The target is a TIGR04076 family protein from the TACK group.

Target sequence: MSLSRGYLVEVVVKEVRGFCSIGYKPGDRFIIEKYYIRSNQEKPICLHALSSMLTLITPFLKGVSARDLGIGSEDNVGYVQCPDPGKPYTCGGTVVFELKRTNLK

Starting nanobody, numbered sequentially along the chain: QVQLQESGGGLVQPGGSLRLSCAASGTIISKLYLGWYRQAPGKERELVASIFSPEDPDYAESVEGRFTISRDNVKNTLYLQMNSLKPEDTAMYYCRDFFGDSWGQGTQVTVSS

Here is the predicted structure of the unmutated complex.
């Protein structure tokens, strides 16, 4: 069965504030498409970061705009952060991810 | 660090065929998630085909059944076999690695009578 059109979403580290134990740096990324995650496995995928985007990623993959999801000002680019609020509440830090959607028409 | 170089574009008549190549260097091609994009004049760049593994190619609806994406791990090269070409396939074609966000310089495909 040929795949109907869909979207792929690149989850890209945009900014790191404070300390990230995984060592994420800007440009690190993984891909979400269909119902699975694809990665080159150079860094682990943060489970807590993934949890912060779960309610958003499926509607985004299905075409709901980042603007309508409340995570951006454009259709195909949105932003989420990991749940660690950083200092003064934790000793860690916050990673901001850019979610870039590409359709496959 | 990953470098991509496209080749194989040219002028072809409608109904004709071309095979585009994208030579990868800096790593082995099996570690990459590769795709072909195209951009026609005045249009946004669009994903045409992608391949994560040999069993899992994906195609835009406009090229399904006419284009075939593949890779040769020995030659470290990605291919796009384009058959039954139409004037609307005229575009600059780009190879991309999604994991590293690396792009080639592009190769022009022109389909005209």
């Amino acid at each position: 069965m040929s795949l109907s059109r869909g979207y792929l979403v690149e989850v890209v580290v945009k900014e790191v504030r404070g300390f990230c134990s995984i060592g994420y740096k800007p440009g690190d990324r993984f891909i979400i498409e269909k119902y699975y995650i694809r990665s080159n496995q150079e860094k682990p995928i943060c489970l807590h970061a993934l949890s912060s985007m779960l309610t958003l990623i499926t509607p985004f993959l299905k075409g709901v705009s980042a603007r309508d999801l409340g995570i951006g000002s454009e259709d195909n680019v949105g932003y989420v952060q990991c749940p660690d609020p950083g200092k003064p509440y934790t000793c860690g830090g916050t990673v901001v991810f850019e979610l870039k959607r590409t359709n496959l028409k | 660090q990953v470098q991509l170089q496209e080749s194989g574009g040219g002028l072809v008549q409608p109904g004709g065929s071309l095979r585009l190549s994208c030579a990868a260097s800096g790593t082995i091609i099996s570690k990459l998630y590769l795709g072909w994009y195209r951009q026609a004049p005045g249009k946004e760049r669009e994903l045409v085909a992608s391949i994560f593994s040999p069993e899992d190619p994906d195609y835009a609806e406009s090229v399904e059944g006419r284009f075939t994406i593949s890779r040769d791990n020995v030659k470290n090269t990605l291919y796009l076999q384009m058959n039954s070409l139409k004037p609307e396939d005229t575009a600059m074609y780009y190879c991309r690695d999604f994991f590293g966000d690396s792009w080639g310089q592009g190769t022009q495909v022109t389909v005209s009578s």

All structures and effects on binding are computed, not measured, and reflect how a structure prediction model rates each interface.

## Mutant 1: I28->T/F98->L

The starting nanobody is the initial template. Its CDR1 residue I28 has no stable target contact, while F98 in CDR3 lies against target L8, E10 and I31. Predicted binding is reduced. L98 keeps L8 and I31 but loses E10, and binder E61 loses its backbone hydrogen bond to target K105. Leucine may cover this strand surface less fully, although T28 could also contribute.

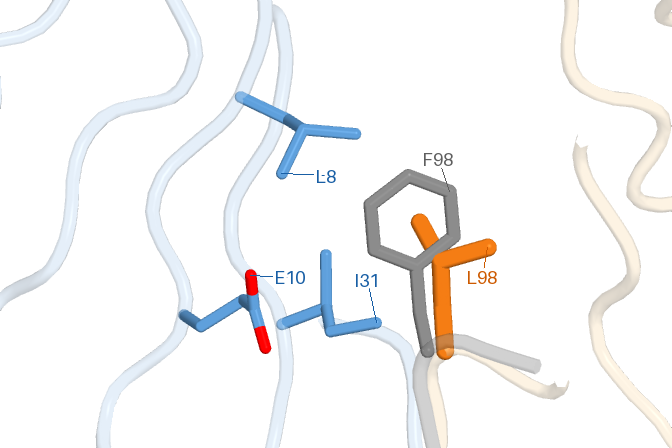
F98->L beside target L8, E10 and I31, with the old side chain gray, the new one orange and target residues blue. In every panel, a dashed line is a polar contact in that particular model; the description keeps to bonds found in a majority of the models.

## Mutant 2: F98->Y/D101->K

Alongside the F98 replacement, this mutant changes CDR3 residue D101, which forms a salt bridge with target R29. The pair is predicted to destabilize the complex severely. No reliable binding mode emerges. Lysine may be repelled by target R29 and K100, but its effect cannot be separated from that of the added hydroxyl.

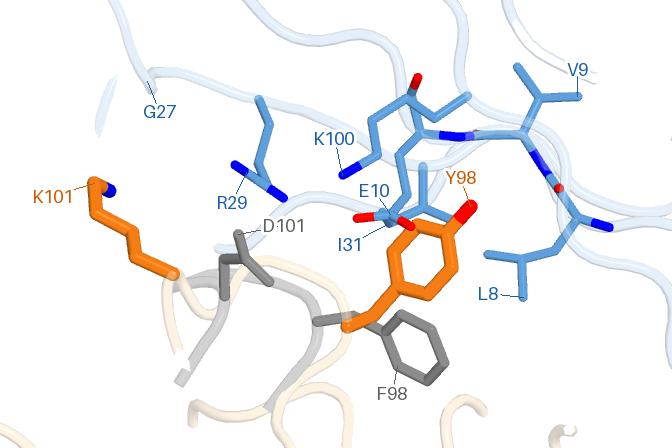
F98->Y/D101->K laid onto the template's pose, with target L8, V9, E10, G27, R29, I31 and K100.

## Mutant 3: Y33->H

Binder Y33 in CDR1 contacts target I31, E33 and R38 and hydrogen-bonds to E33. Histidine here is predicted to weaken binding. The binder's placement becomes uncertain, perhaps because the smaller ring cannot match tyrosine's combination of packing and hydrogen-bond reach.

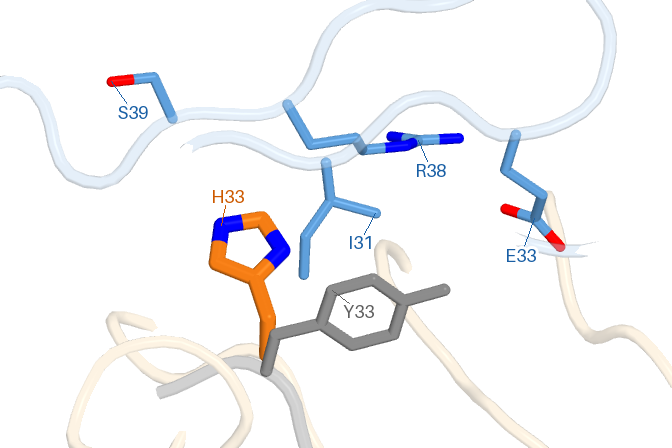
Y33->H with target I31, E33, R38 and S39.

## Mutant 4: D101->G

This replacement removes the binder side chain that pairs with target R29. The mutant is inferior by the score and cannot be positioned with confidence. Either the lost charge or a more flexible CDR3 could be responsible.

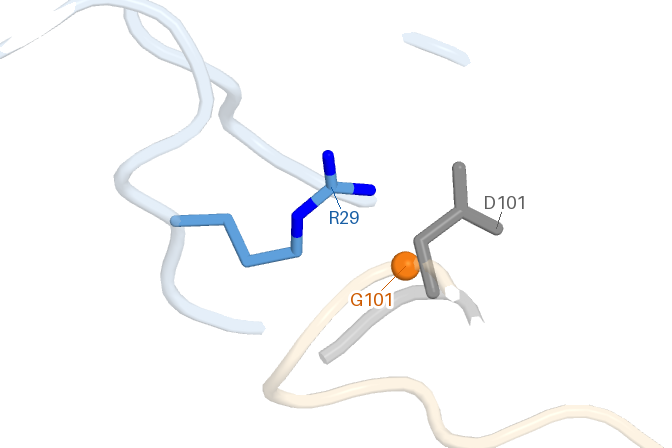
D101->G with target R29.

## Mutant 5: R96->H/F99->T

In CDR3, R96 forms a salt bridge with target E10, and F99 rests on target I31, R38, S39 and N40. Predicted binding is greatly reduced, and no dependable pose is found. Giving up both a charge pair and a broad aromatic contact probably explains this, though their shares are unknown.

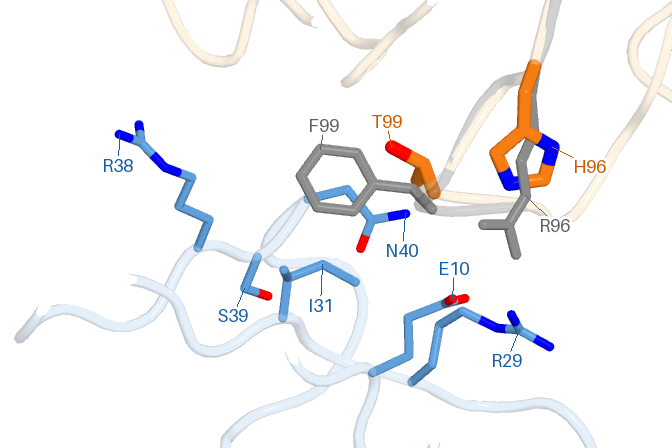
R96->H/F99->T laid onto the template's pose, with target E10, R29, I31, R38, S39 and N40.

## Mutant 6: F52->P/F99->W

F52 in CDR2 lies against target R38, which binder F99 also touches. The replacements are predicted to stabilize the complex, and this mutant becomes the template. P52 still contacts R38, while W99 keeps the phenylalanine's partners and adds target R29 and F30. The larger indole plausibly covers more surface, but proline may also help by stiffening CDR2.

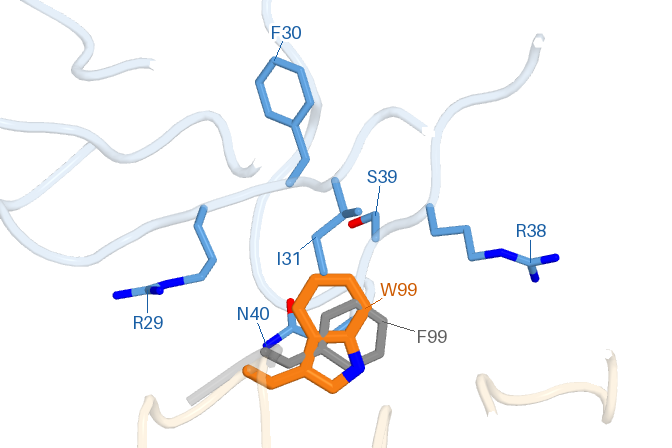
F99->W with target R29, F30, I31, R38, S39 and N40.

## Mutant 7: I28->P/Y59->F

Binder I28 makes no lasting target contact, and Y59 in CDR2 only grazes target L104. The modelled interface improves, and both replacements are carried forward. Neither new residue adds a contact. Instead, binder L47 and S50 now meet target Y7, with S50 forming a hydrogen bond, while binder D56 loses its salt bridges to target K34 and R38. The benefit is probably indirect, through a small adjustment in fit.

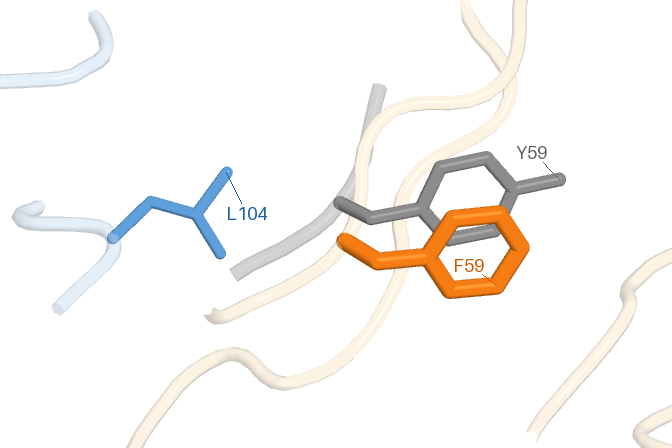
Y59->F with target L104.

## Mutant 8: P52->Y/D58->L

The template's P52 contacts target R38, and D58, also in CDR2, now packs against and hydrogen-bonds to target Y7. This pair is predicted to weaken binding. The binder shifts: Y52 keeps R38, but L58 moves to target L104, and the L47 packing and S50 hydrogen bond with Y7 disappear. Disruption around Y7 is a likely cause, though neither replacement is tested alone.

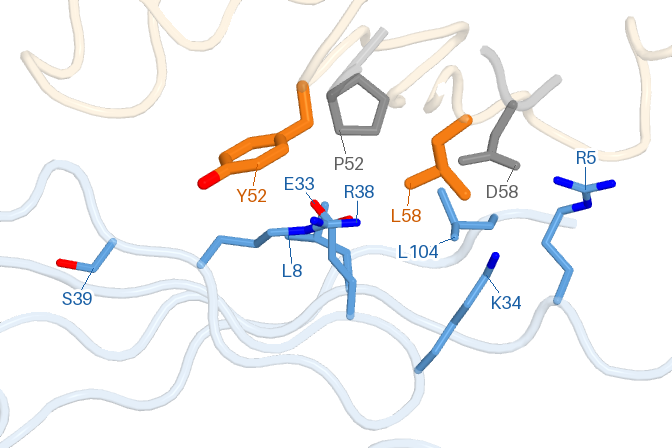
P52->Y/D58->L with target R5, L8, E33, K34, R38, S39 and L104.

## Mutant 9: Y33->E

Binder Y33 lies on target I31 and R38 and hydrogen-bonds to target E33. With glutamate, the modelled interface deteriorates sharply, leaving no well-defined pose. As with histidine, tyrosine's ring and hydroxyl are presumably missed, and the new negative charge may also repel the target's E33.

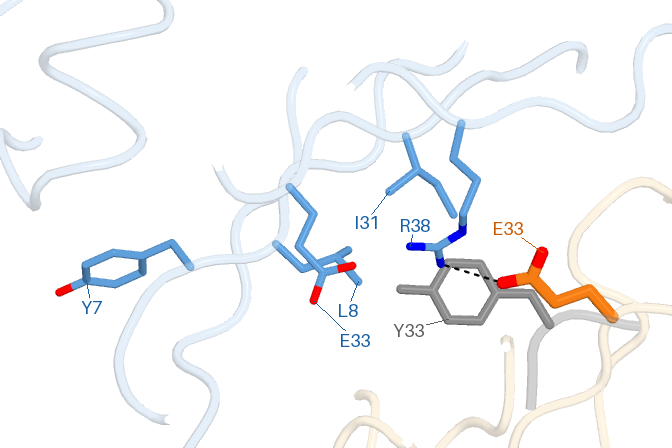
Y33->E with target Y7, L8, I31, E33 and R38.

## Mutant 10: P57->T

P57 in CDR2 has no consistent contact with the target. Predicted binding is improved, making this mutant the new template. T57 has no steady partner either, but neighboring D56 recovers its salt bridge with target R38, despite approaching the like-charged target E33. Removing proline's backbone restraint may let the loop settle more favorably.

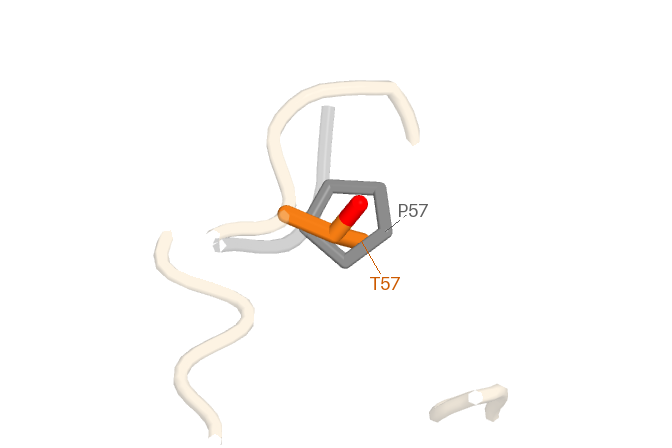
P57->T, with no target residue close enough to draw.

## Mutant 11: G100->T

Binder G100 in CDR3 does not steadily engage the target. Predicted binding is essentially unchanged, so the template stays. T100 finds no partner, and binder W99 loses contact with target R29, suggesting that this edge of the tryptophan's footprint matters little.

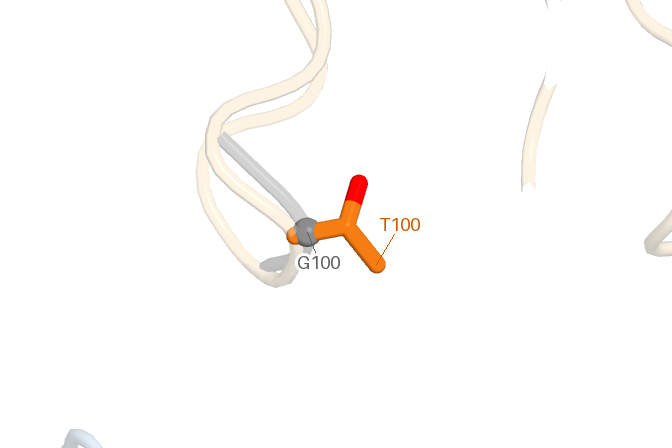
G100->T, with no target residue close enough to draw.

## Mutant 12: E55->D

E55 in CDR2 lacks a stable target partner. The mutant is about level with the template by the score and is not adopted. D55 keeps the charge and likewise stays out of the interface. Binder W99 picks up target F30 without evident benefit.

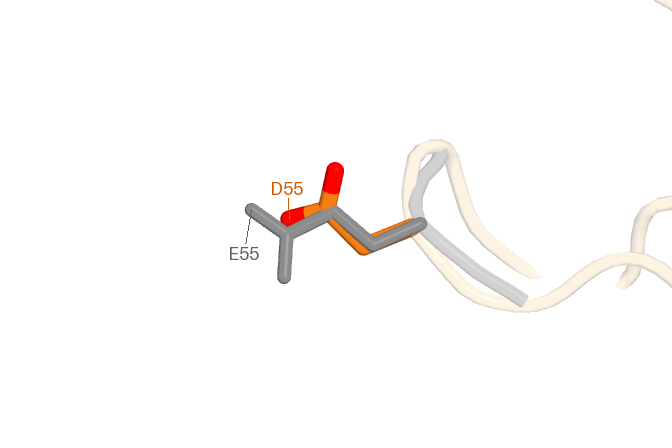
E55->D, with no target residue close enough to draw.

## Mutant 13: D101->L

In the current template, binder D101 only brushes target R29 and K100. Leucine is predicted to destabilize the complex strongly. L101 touches R29 lightly, and binder G100 gains a backbone hydrogen bond to it. These contacts do not explain so large a loss. Together with the glycine result, it suggests that aspartate supports the CDR3 conformation or offsets nearby positive charge.

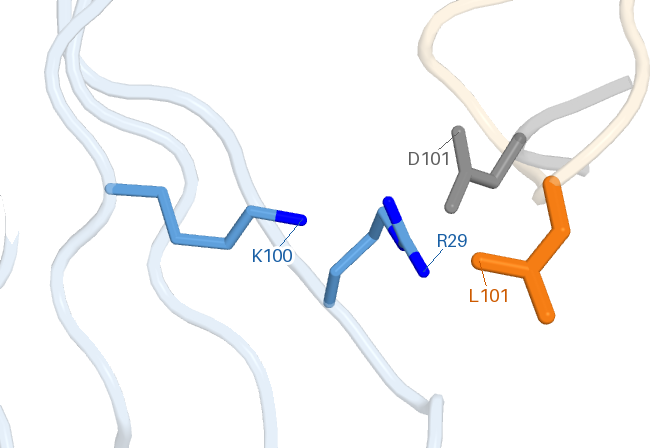
D101->L with target R29 and K100.

## Mutant 14: F59->L

Binder F59 makes marginal contact with target L104. The modelled interface holds roughly steady, and F59 is retained. L59 skims target L104 and K105, so this peripheral position seems not to need an aromatic ring.

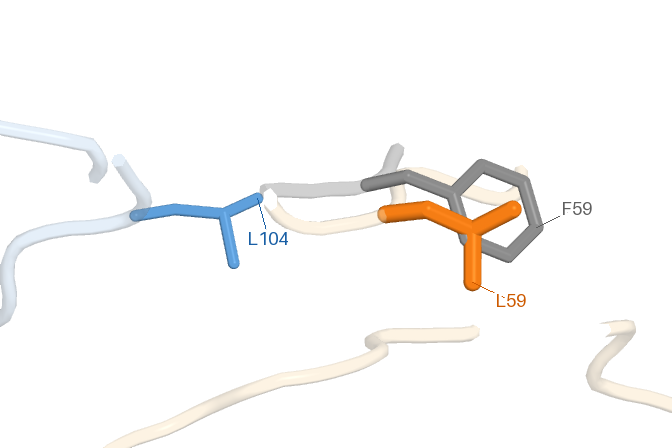
F59->L with target L104.

## Mutant 15: S53->Y/D58->E

In CDR2, S53 lightly touches target R38, and D58 hydrogen-bonds to target Y7. Predicted binding is much reduced. The binder is displaced, with Y53 against R38 and E58 against target L3, close to the like-charged target E33. Binder L47, S50 and E58 all lose Y7, and a restored salt bridge from binder D101 to target R29 does not compensate. The longer acid, the bulky tyrosine or both may pull CDR2 away from Y7.

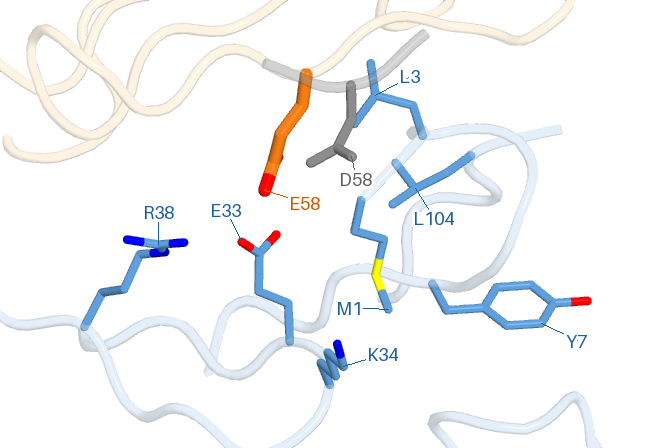
D58->E with target M1, L3, Y7, E33, K34, R38 and L104.

## Mutant 16: S53->A/E55->D

Binder S53 sits at the fringe of target R38, and E55 has no regular contact. Predicted binding is about the same, and neither replacement is kept. A53 grazes R38 as serine does, and D55 remains unpaired, so the serine hydroxyl appears dispensable.

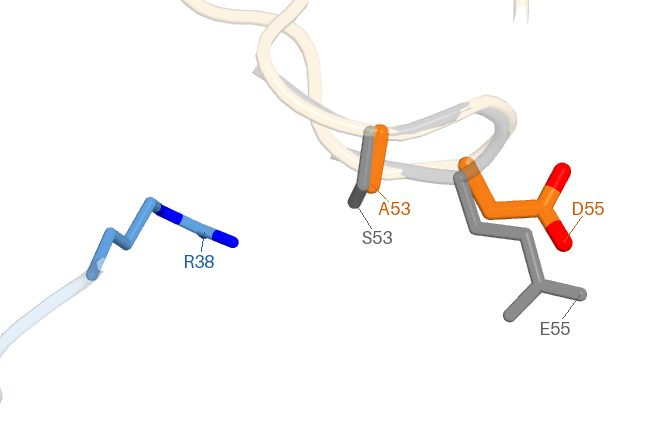
S53->A/E55->D with target R38.

## Mutant 17: Y33->L/D101->E

Binder Y33 contacts target L8, I31 and R38 and hydrogen-bonds to target E33, while D101 lies at the edge of target R29 and K100. The mutant is far inferior by the score, with no trustworthy pose. Leucine cannot supply tyrosine's hydrogen bond, but both positions are sensitive on their own, so either replacement could contribute.

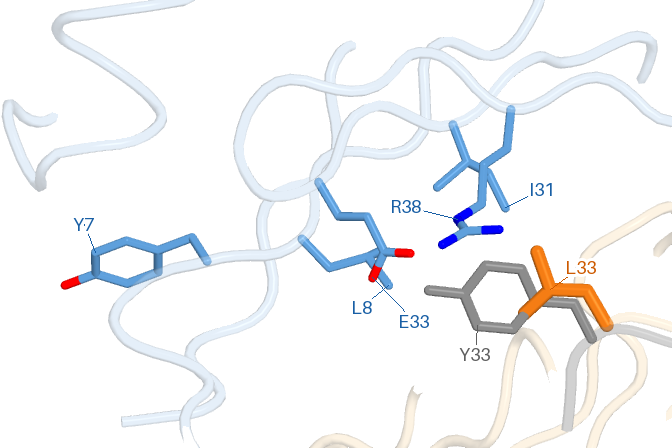
Y33->L with target Y7, L8, I31, E33 and R38.

## Final design

The best design is mutant 10, carrying I28->P/F52->P/P57->T/Y59->F/F99->W. It is predicted to bind much more strongly than the starting nanobody, with moderate confidence in the modelled interface.

Final sequence: QVQLQESGGGLVQPGGSLRLSCAASGTPISKLYLGWYRQAPGKERELVASIPSPEDTDFAESVEGRFTISRDNVKNTLYLQMNSLKPEDTAMYYCRDFWGDSWGQGTQVTVSS

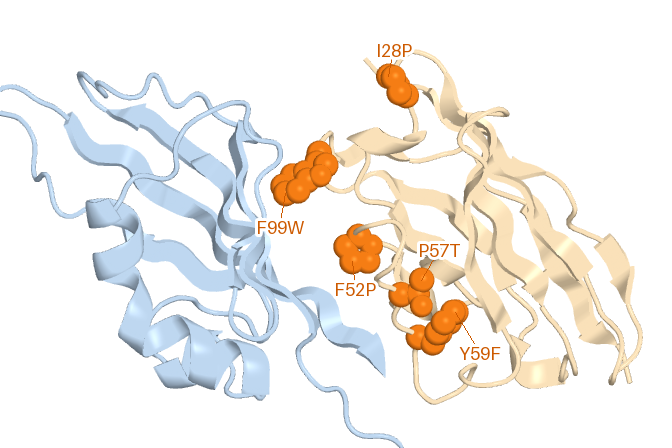
The final complex, with the target pale blue, the binder pale orange and side chains that differ from the start as orange spheres.

## What the predictions favor

The predictions favor aromatic side chains around target I31. These are a tyrosine at binder position 33 that hydrogen-bonds to target E33, a phenylalanine at 98 over target L8 and E10, and a large ring at 99 reaching target R38, S39 and N40. Tryptophan fills that last role in the best design, although it arrives together with P52.

A second patch centers on target Y7, where binder S50 and D58 provide short hydrogen-bonding side chains and framework L47 adds nonpolar packing that extends to target T102 and L104. Binder R96 and D56 supply complementary charges for target E10 and R38, and binder E61 forms a backbone hydrogen bond with target K105. Aspartate is preferred at binder 101 despite its slight final contact, and threonine over proline at 57, probably for loop shape.

Modest changes at binder positions 53, 55, 59 and 100 are predicted to be tolerated. The models disfavor replacing binder Y33 or D101, shrinking the CDR3 side chains that meet the target, and altering CDR2 in ways that draw it off target Y7.